# Nanobody variants against the toxin YoeB

The nanobody covers a surface of the toxin YoeB where an N-terminal strand runs beside helices. This surface offers backbone groups for hydrogen bonding and a patch of aromatic and aliphatic side chains, with polar residues around it.

Target sequence: MHLIFSENAWDDYLYWQKTDKKILTRINNIIKDIQRSPFEGIGKPEPLKHNLSGYWSRRIDDEHRIIYKVQEDGILIAQLRYHY

Starting nanobody: EVQLVESGGGLVQPGGSLTLSCAASGFTFSDNTMAWYRQAPGKKRELVAGITPLGYLAYMDSVKGRFTISRDNAKNSVYLQMNSLRAEDTAVYYCATVYDTDGSGRYGGGDDLLWGQGTLVTVSS

A model of the two together, with the target as the first chain:
């Protein structure tokens, strides 16, 4: 399954890579799990509503979420820092 | 010591293609996130495409479907295949990496990315 980061998610990924490798490792593990099973798995997957309808979240920790959308040609990672 | 050397820029007509290359040295290439950024005259440097060590990709919206980033860890190189070029793609293209300290968790102060010297791409009819 093809996986693409948005520009915002790219900046978030670089932030974690230079700031906290433990969080980056958890992010990588969650992304691997999203690729295996987009709607079930680690991080309490939940669908988002309103202006983010069609997107899902996974919990990185209490403060941070992975926001993503499953598309016909793959998965878009929209955000890896903060929550919506 | 760490070096990134871009090549492959040039003059091309709209609709044409170019392949940019970036040769890297002085660090463990396979462990580092690599990217192409570009800067047009009077504009801020912007992400064009990125590729992480695990193969996660990023593209700016205007280049999706036209540009492809790839890496060859055996050659310590990252590439940008640019197809269907447009006048607005005219810019200096920079190879960049997030320079990862040797697993110590430190990073270089306020410098988030290491850049090459750039290669000019001009798209003009």
């Amino acid at each position: 399954m093809h996986l693409i980061f948005s520009e915002n998610a790219w900046d978030d990924y670089l932030y974690w890579q230079k700031t906290d490798k433990k969080i980056l490792t958890r992010i990588n593990n969650i992304i691997k799990d999203i690729q295996r099973s987009p709607f079930e798995g680690i991080g309490k997957p939940e669908p988002l509503k309103h202006n983010l309808s069609g997107y899902w979240s996974r919990r990185i920790d209490d403060e941070h979420r992975i926001i993503y959308k499953v598309q016909e040609d793959g998965i878009l990672i929209a955000q890896l820092r903060y929550h919506y | 010591e760490v070096q990134l050397v871009e090549s492959g820029g040039g003059l091309v007509q709209p609709g044409g293609s170019l392949t940019l290359s970036c040769a890297a040295s002085g660090f463990t290439f396979s462990d580092n996130t690599m990217a192409w950024y570009r800067q047009a005259p009077g504009k801020k440097r912007e992400l064009v495409a990125g590729i992480t060590p695990l193969g996660y990709l990023a593209y700016m919206d205007s280049v999706k479907g036209r540009f492809t980033i790839s890496r060859d860890n055996a050659k310590n190189s990252v590439y940008l295949q640019m197809n269907s070029l447009r006048a607005e793609d005219t810019a200096v293209y920079y190879c960049a990496t997030v320079y990862d300290t040797d697993g110590s968790g430190r990073y270089g102060g306020g410098d988030d990315l290491l850049w090459g010297q750039g290669t000019l791409v001009t798209v003009s009819s």

All structures and outcomes here are computational, with each verdict resting on the score of a predicted interface and none on an assay. Numbering runs sequentially along each chain and follows no antibody scheme. Each variant makes a substitution in the nanobody and is compared with the parent sequence, meaning the best design up to that point.

1. L57T changes a CDR2 leucine that lies against target I4 and forms a backbone-to-backbone hydrogen bond with target F5. Predicted affinity falls sharply, and the parent sequence is kept. The variant has no reliable placement on the target. Threonine is shorter and more polar, so it may cover I4 poorly and unsettle the backbone pairing beside it.

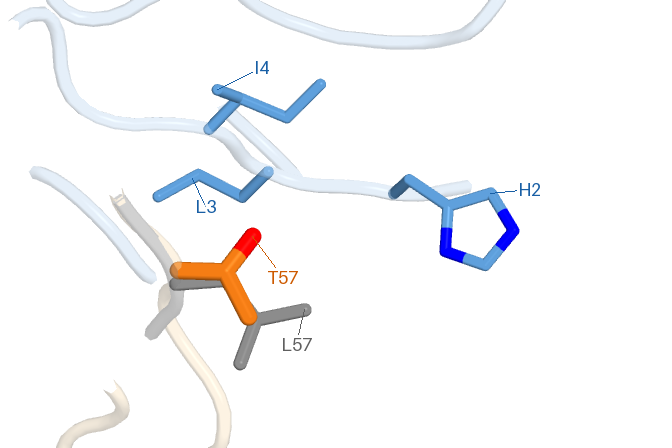
L57T is shown near target H2, L3 and I4, with the old side chain in gray, the new one in orange and target residues in blue. In every panel, a dashed line is a polar contact in that particular model; the description keeps to bonds found in a majority of the models.

2. T33W replaces a CDR1 threonine that touches target W10 and L14 and hydrogen-bonds to Q17. The variant is far inferior by the score and is set aside. No convincing complex emerges, probably because an indole ring needs more room than there is against this helix.

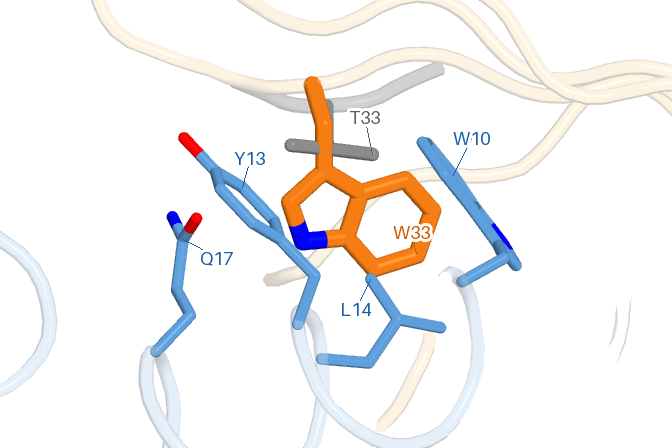
T33W is shown with target W10, Y13, L14 and Q17.

3. G50F puts phenylalanine in place of a CDR2 glycine that only grazes target W10. The modelled interface deteriorates severely, so glycine stays. The binding arrangement becomes uncertain. A likely explanation is that W10 needs the space that glycine, having no side chain, leaves open.

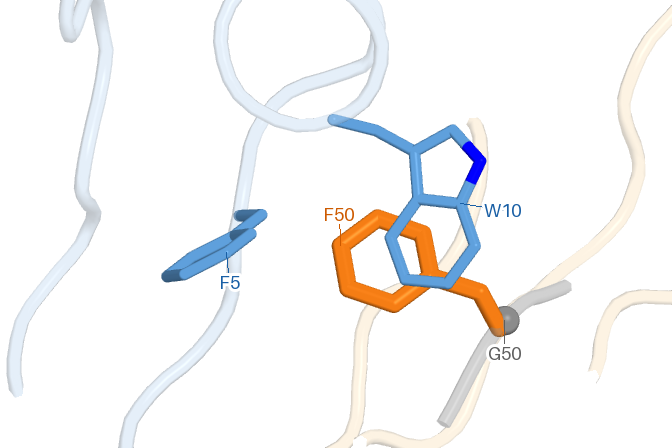
G50F is shown near target F5 and W10, with the variant laid onto the earlier design's pose.

4. M34V alters a CDR1 methionine in marginal contact with target W10. Predicted affinity is essentially unchanged, and methionine is retained. Valine has the same faint contact. This side chain usually points into a nanobody's core, which could explain its small influence on the interface.

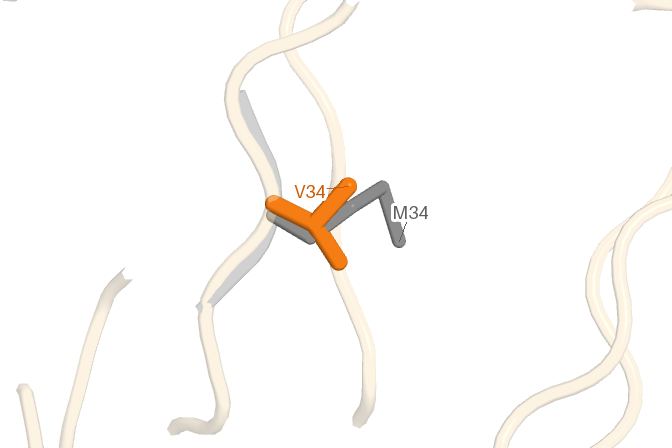
M34V is shown with no target residue close enough to draw.

5. T33A trims the CDR1 threonine that rests on target W10 and L14 and hydrogen-bonds to Q17. The variant is predicted to bind more tightly and becomes the parent sequence. A33 meets target W10 and Y13 and bonds to Q17 through its backbone. Binder N32 gains a hydrogen bond to target Q17, and binder Y56 gains one to target Q35. Binder T52 trades target W10 for F5, while binder V98 stops packing against Q17. The smaller side chain seems to let the loops settle differently on the target.

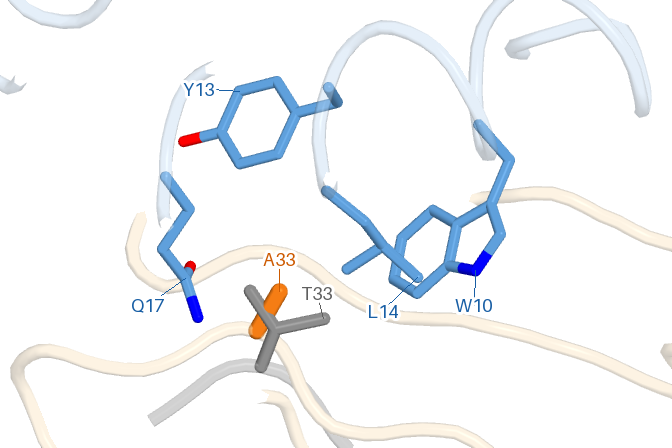
T33A appears beside target W10, Y13, L14 and Q17.

6. N32F exchanges the CDR1 asparagine that now hydrogen-bonds to target Q17. By the score the two designs are about level, and asparagine stays. F32 leans on Q17, while contacts from binder Y107 to target T19 and from binder D112 to target K18 disappear. The new packing may roughly offset what is lost.

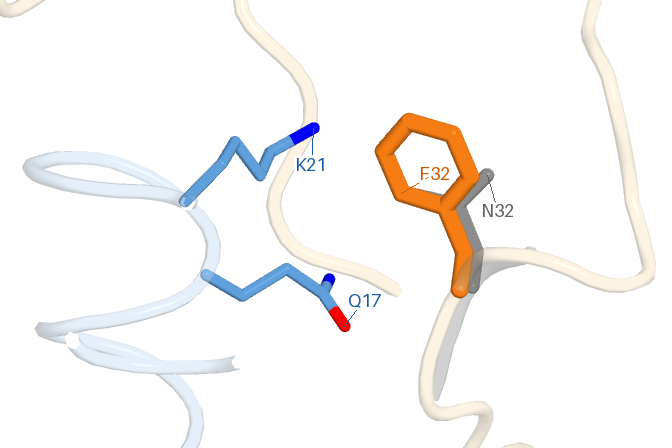
N32F is drawn with target Q17 and K21.

7. G50T adds a small, branched side chain at the CDR2 glycine that skims target W10. This substitution is expected to hurt greatly and is not kept. The nanobody again lacks a dependable pose. Since threonine is much smaller than phenylalanine, the result suggests very little spare room, or a backbone shape that needs glycine.

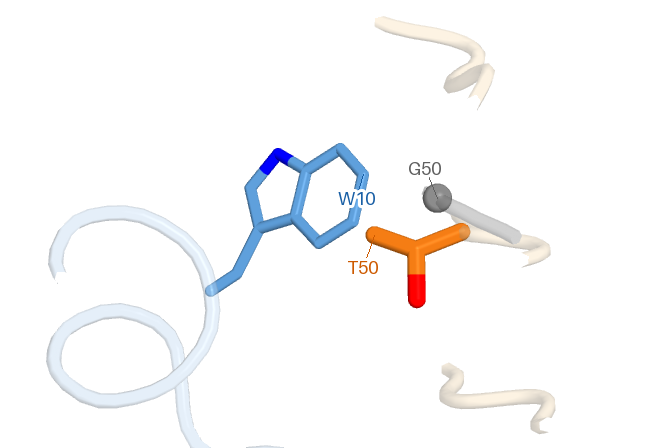
G50T is shown beside target W10.

8. Y107F removes the hydroxyl from a CDR3 tyrosine that touches target T19. The modelled interface is about as good as before, and the parent sequence stands. F107 lies against target K18 instead. In this setting the hydroxyl appears to contribute little.

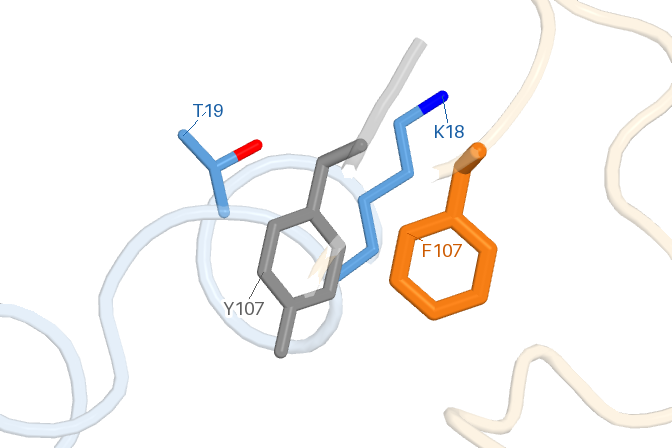
Y107F appears with target K18 and T19.

9. T52Y replaces a CDR2 threonine that sits against target F5 and Y13. The variant is predicted to bind far more weakly and is dropped. Its position on the target is too uncertain for contacts to be read. Threonine probably fits closely against the two aromatic rings, leaving no room for another.

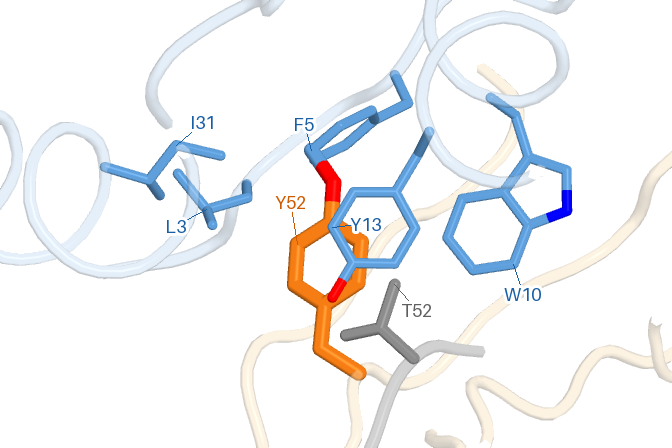
T52Y is shown among target L3, F5, W10, Y13 and I31.

10. A58L enlarges a CDR2 alanine in contact with target F5 and W10. Predicted affinity falls, so alanine remains. Leucine keeps both partners and reaches target S6, and binder T52 regains W10. However, binder Y56 loses its hydrogen bond to target Q35, and binder Y107 leaves target T19. The extra bulk may shift the nanobody enough to cost more elsewhere than it gains locally.

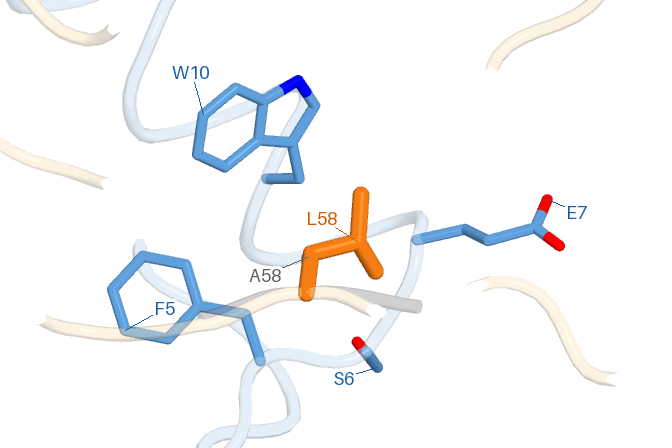
A58L is drawn with target F5, S6, E7 and W10.

11. V98W changes a CDR3 valine nestled against target L14 and K18. The score places the variant far below the parent sequence, which is retained. W98 only brushes target Q17. Binder N32 loses its bond to Q17, and binder A33 and A35 lose their packing against target Y13 and W10, respectively. Binder D61 also comes close to target E7, bringing negative charges together. The large ring likely levers the nanobody away from the helix.

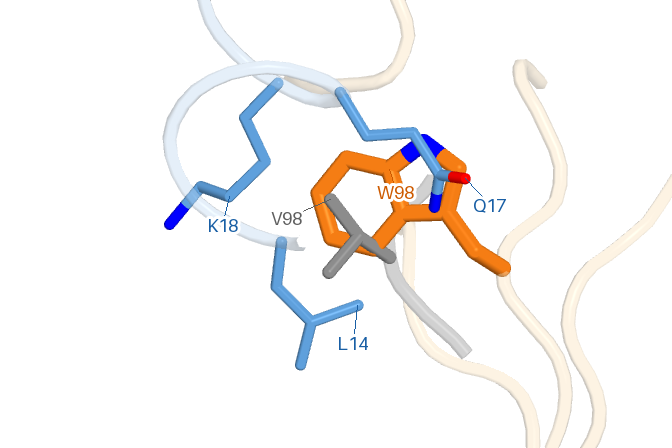
V98W is shown near target L14, Q17 and K18.

12. L54G removes a CDR2 side chain that rests on target N28. The modelled interface deteriorates, and leucine is kept. G54 makes no lasting contact with the target. Lost packing is the simplest explanation, though glycine may also make the loop more flexible.

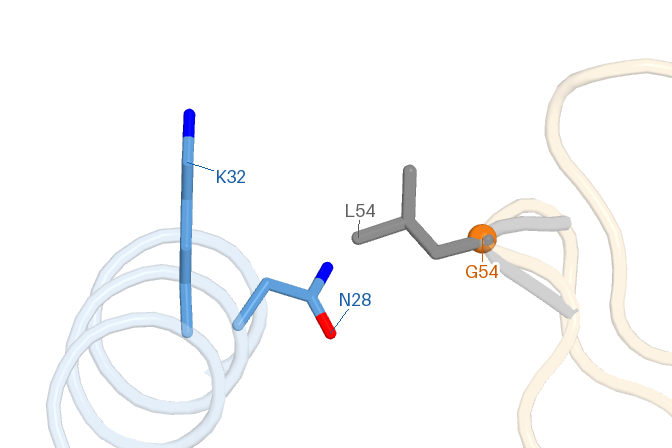
L54G appears beside target N28 and K32.

13. Y56W swaps aromatic residues in CDR2, where tyrosine touches target L3, F5 and I31 and hydrogen-bonds to Q35. Predicted affinity rises strongly, and this variant becomes the parent sequence. W56 keeps all those interactions and also packs against target N28, K32 and Q35, although binder Y107 loses contact with target T19. The broader indole seems to fill the space between strand and helix more completely, while its ring NH can still donate a hydrogen bond.

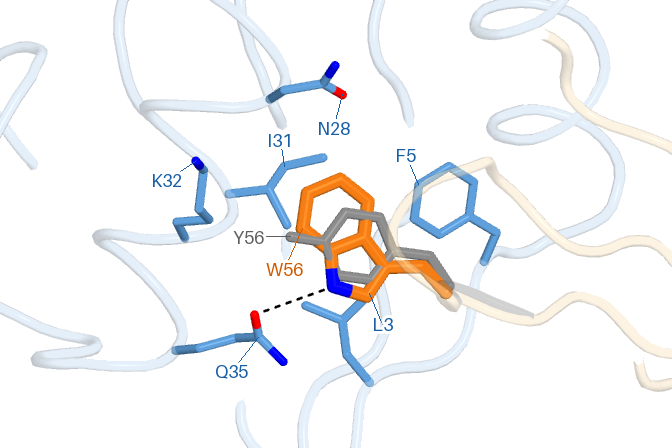
Y56W is shown among target L3, F5, N28, I31, K32 and Q35.

14. G50L introduces an aliphatic side chain at the CDR2 glycine that lightly touches target W10. Much weaker binding is predicted, and the substitution is discarded. No trustworthy pose results. Aromatic, polar and aliphatic replacements all fare alike, which points to a need for glycine's small size or backbone freedom.

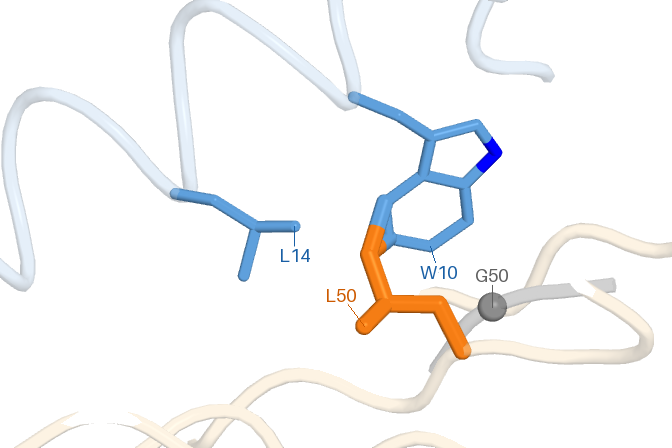
G50L is drawn with target W10 and L14.

15. V98P replaces the CDR3 valine that contacts target L14 and K18 and makes a backbone hydrogen bond to Q17. The substitution is expected neither to help nor to hurt, so valine stays. Proline lacks that bond but lies against L14, Q17 and K18, and binder L113 picks up a contact with L14. Compact nonpolar packing may make up for the missing bond.

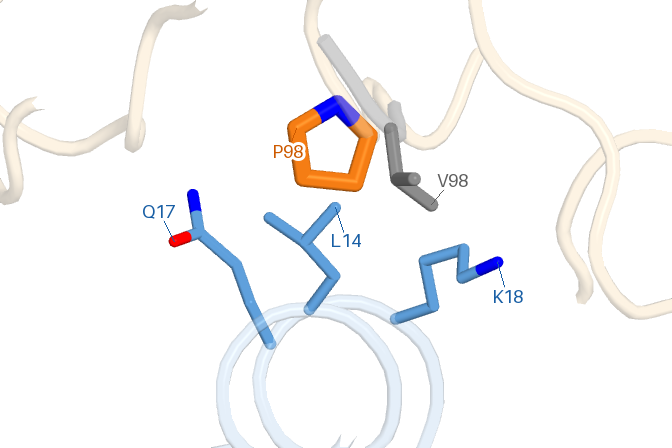
V98P appears with target L14, Q17 and K18.

16. M34A shortens the CDR1 methionine at the fringe of target W10. Predicted affinity holds steady, and the parent sequence is unchanged. Alanine also scarcely reaches W10. A backbone hydrogen bond to target Q17 appears at binder D31 as another disappears at binder V98, plausibly an even exchange.

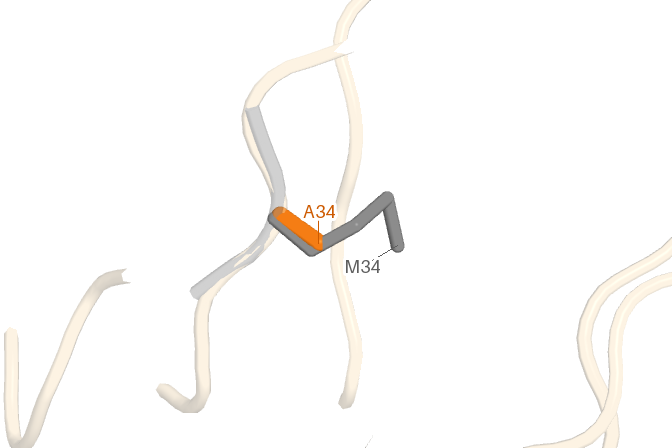
M34A is shown without target residues, as none is near enough.

17. Y107E places a negative charge at the CDR3 tyrosine, which now has only a glancing contact with target K18. The variant scores about the same and is not adopted. E107 finds no stable partner, and binder Y37 loses its hydrogen bond to target W10. A nearby lysine is apparently not enough to secure a salt bridge.

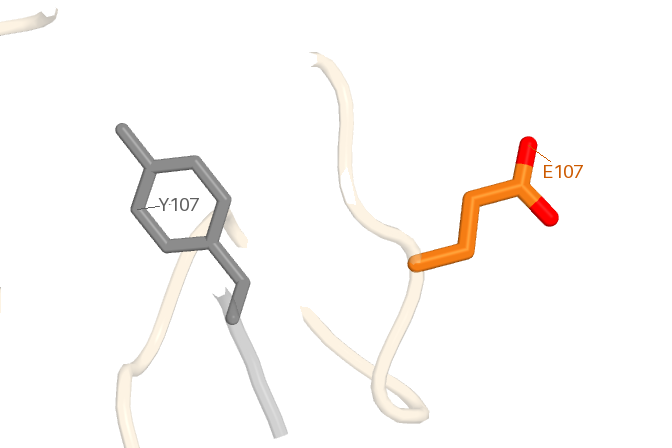
Y107E is shown with the old binder laid onto the new pose and no target residue close enough to draw.

18. T97W alters a threonine at the base of CDR3 that just reaches target Q17. The variant is inferior by the score, so threonine remains. W97 has no persistent target contact. Binder D100 gains a salt bridge with target K21, but binder A33 loses its packing against target Y13. The effect is probably indirect, with the bulky ring disturbing the neighbouring loops.

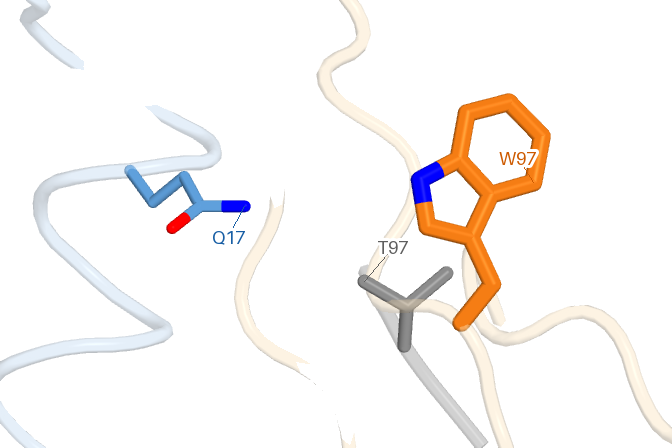
T97W is drawn near target Q17.

19. G110L replaces a CDR3 glycine that has no regular contact with the target. The modelled interface improves, and the substitution is carried forward. Leucine makes no steady contact either. Instead, binder R106 gains a backbone hydrogen bond to target K18, and binder Y107 both hydrogen-bonds to and packs against target D11. Leucine may restrict the loop to a shape that presents these neighbours to the helix.

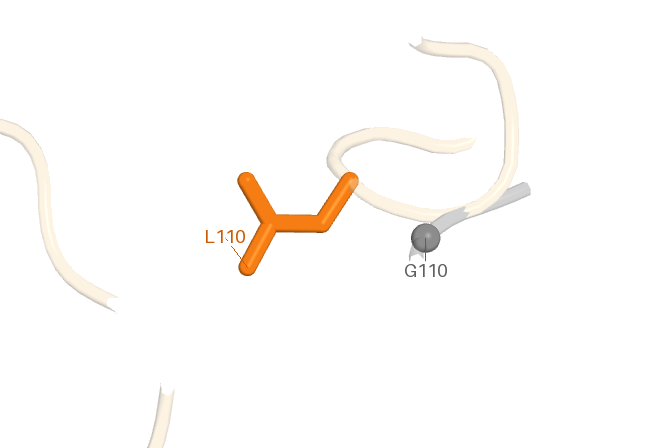
G110L is shown with no target residue near enough to include.

The best design overall is T33A+Y56W+G110L, which is predicted to bind far more tightly than the starting nanobody.

Final sequence: EVQLVESGGGLVQPGGSLTLSCAASGFTFSDNAMAWYRQAPGKKRELVAGITPLGWLAYMDSVKGRFTISRDNAKNSVYLQMNSLRAEDTAVYYCATVYDTDGSGRYGGLDDLLWGQGTLVTVSS

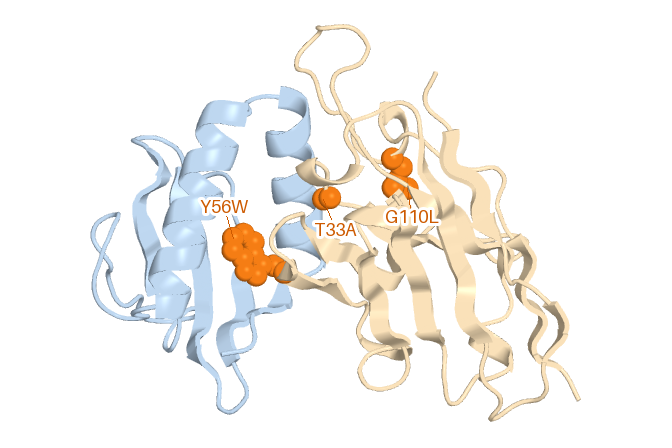
The whole final complex is shown with the target in pale blue, the binder in pale orange and the side chains of T33A+Y56W+G110L as orange spheres.

Against this surface of YoeB, the predictions favor a large aromatic residue at binder position 56. Tryptophan there spans target L3 and F5 on the strand and N28, I31, K32 and Q35 on the helix, and it gives the largest predicted gain. Nearby, leucine is preferred to glycine at binder position 54, which covers target N28 and K32, and to threonine at position 57, whose backbone pairs with target F5.

Around target W10 and Y13, the predictions favor small binder residues: alanine at 33 and 58, glycine at 50 and threonine at 52. Binder A35, Y37 and L47 complete the surroundings of W10. Every enlargement tried at 33, 50, 52 or 58 lowers predicted affinity, so added bulk is best avoided there.

Along the target helix from D11 to K18, the favored binder has a compact valine or proline at 98 and avoids tryptophan at both 97 and 98. In the final model, binder N32 hydrogen-bonds to target Q17, binder Y107 hydrogen-bonds to target D11, and binder D112 forms a salt bridge with target K18. Binder positions 32, 34 and 107 tolerate the substitutions tried, although those at 107 precede its contact with D11. At 110 the predictions favor leucine over glycine, apparently because it helps the rest of CDR3 meet the target.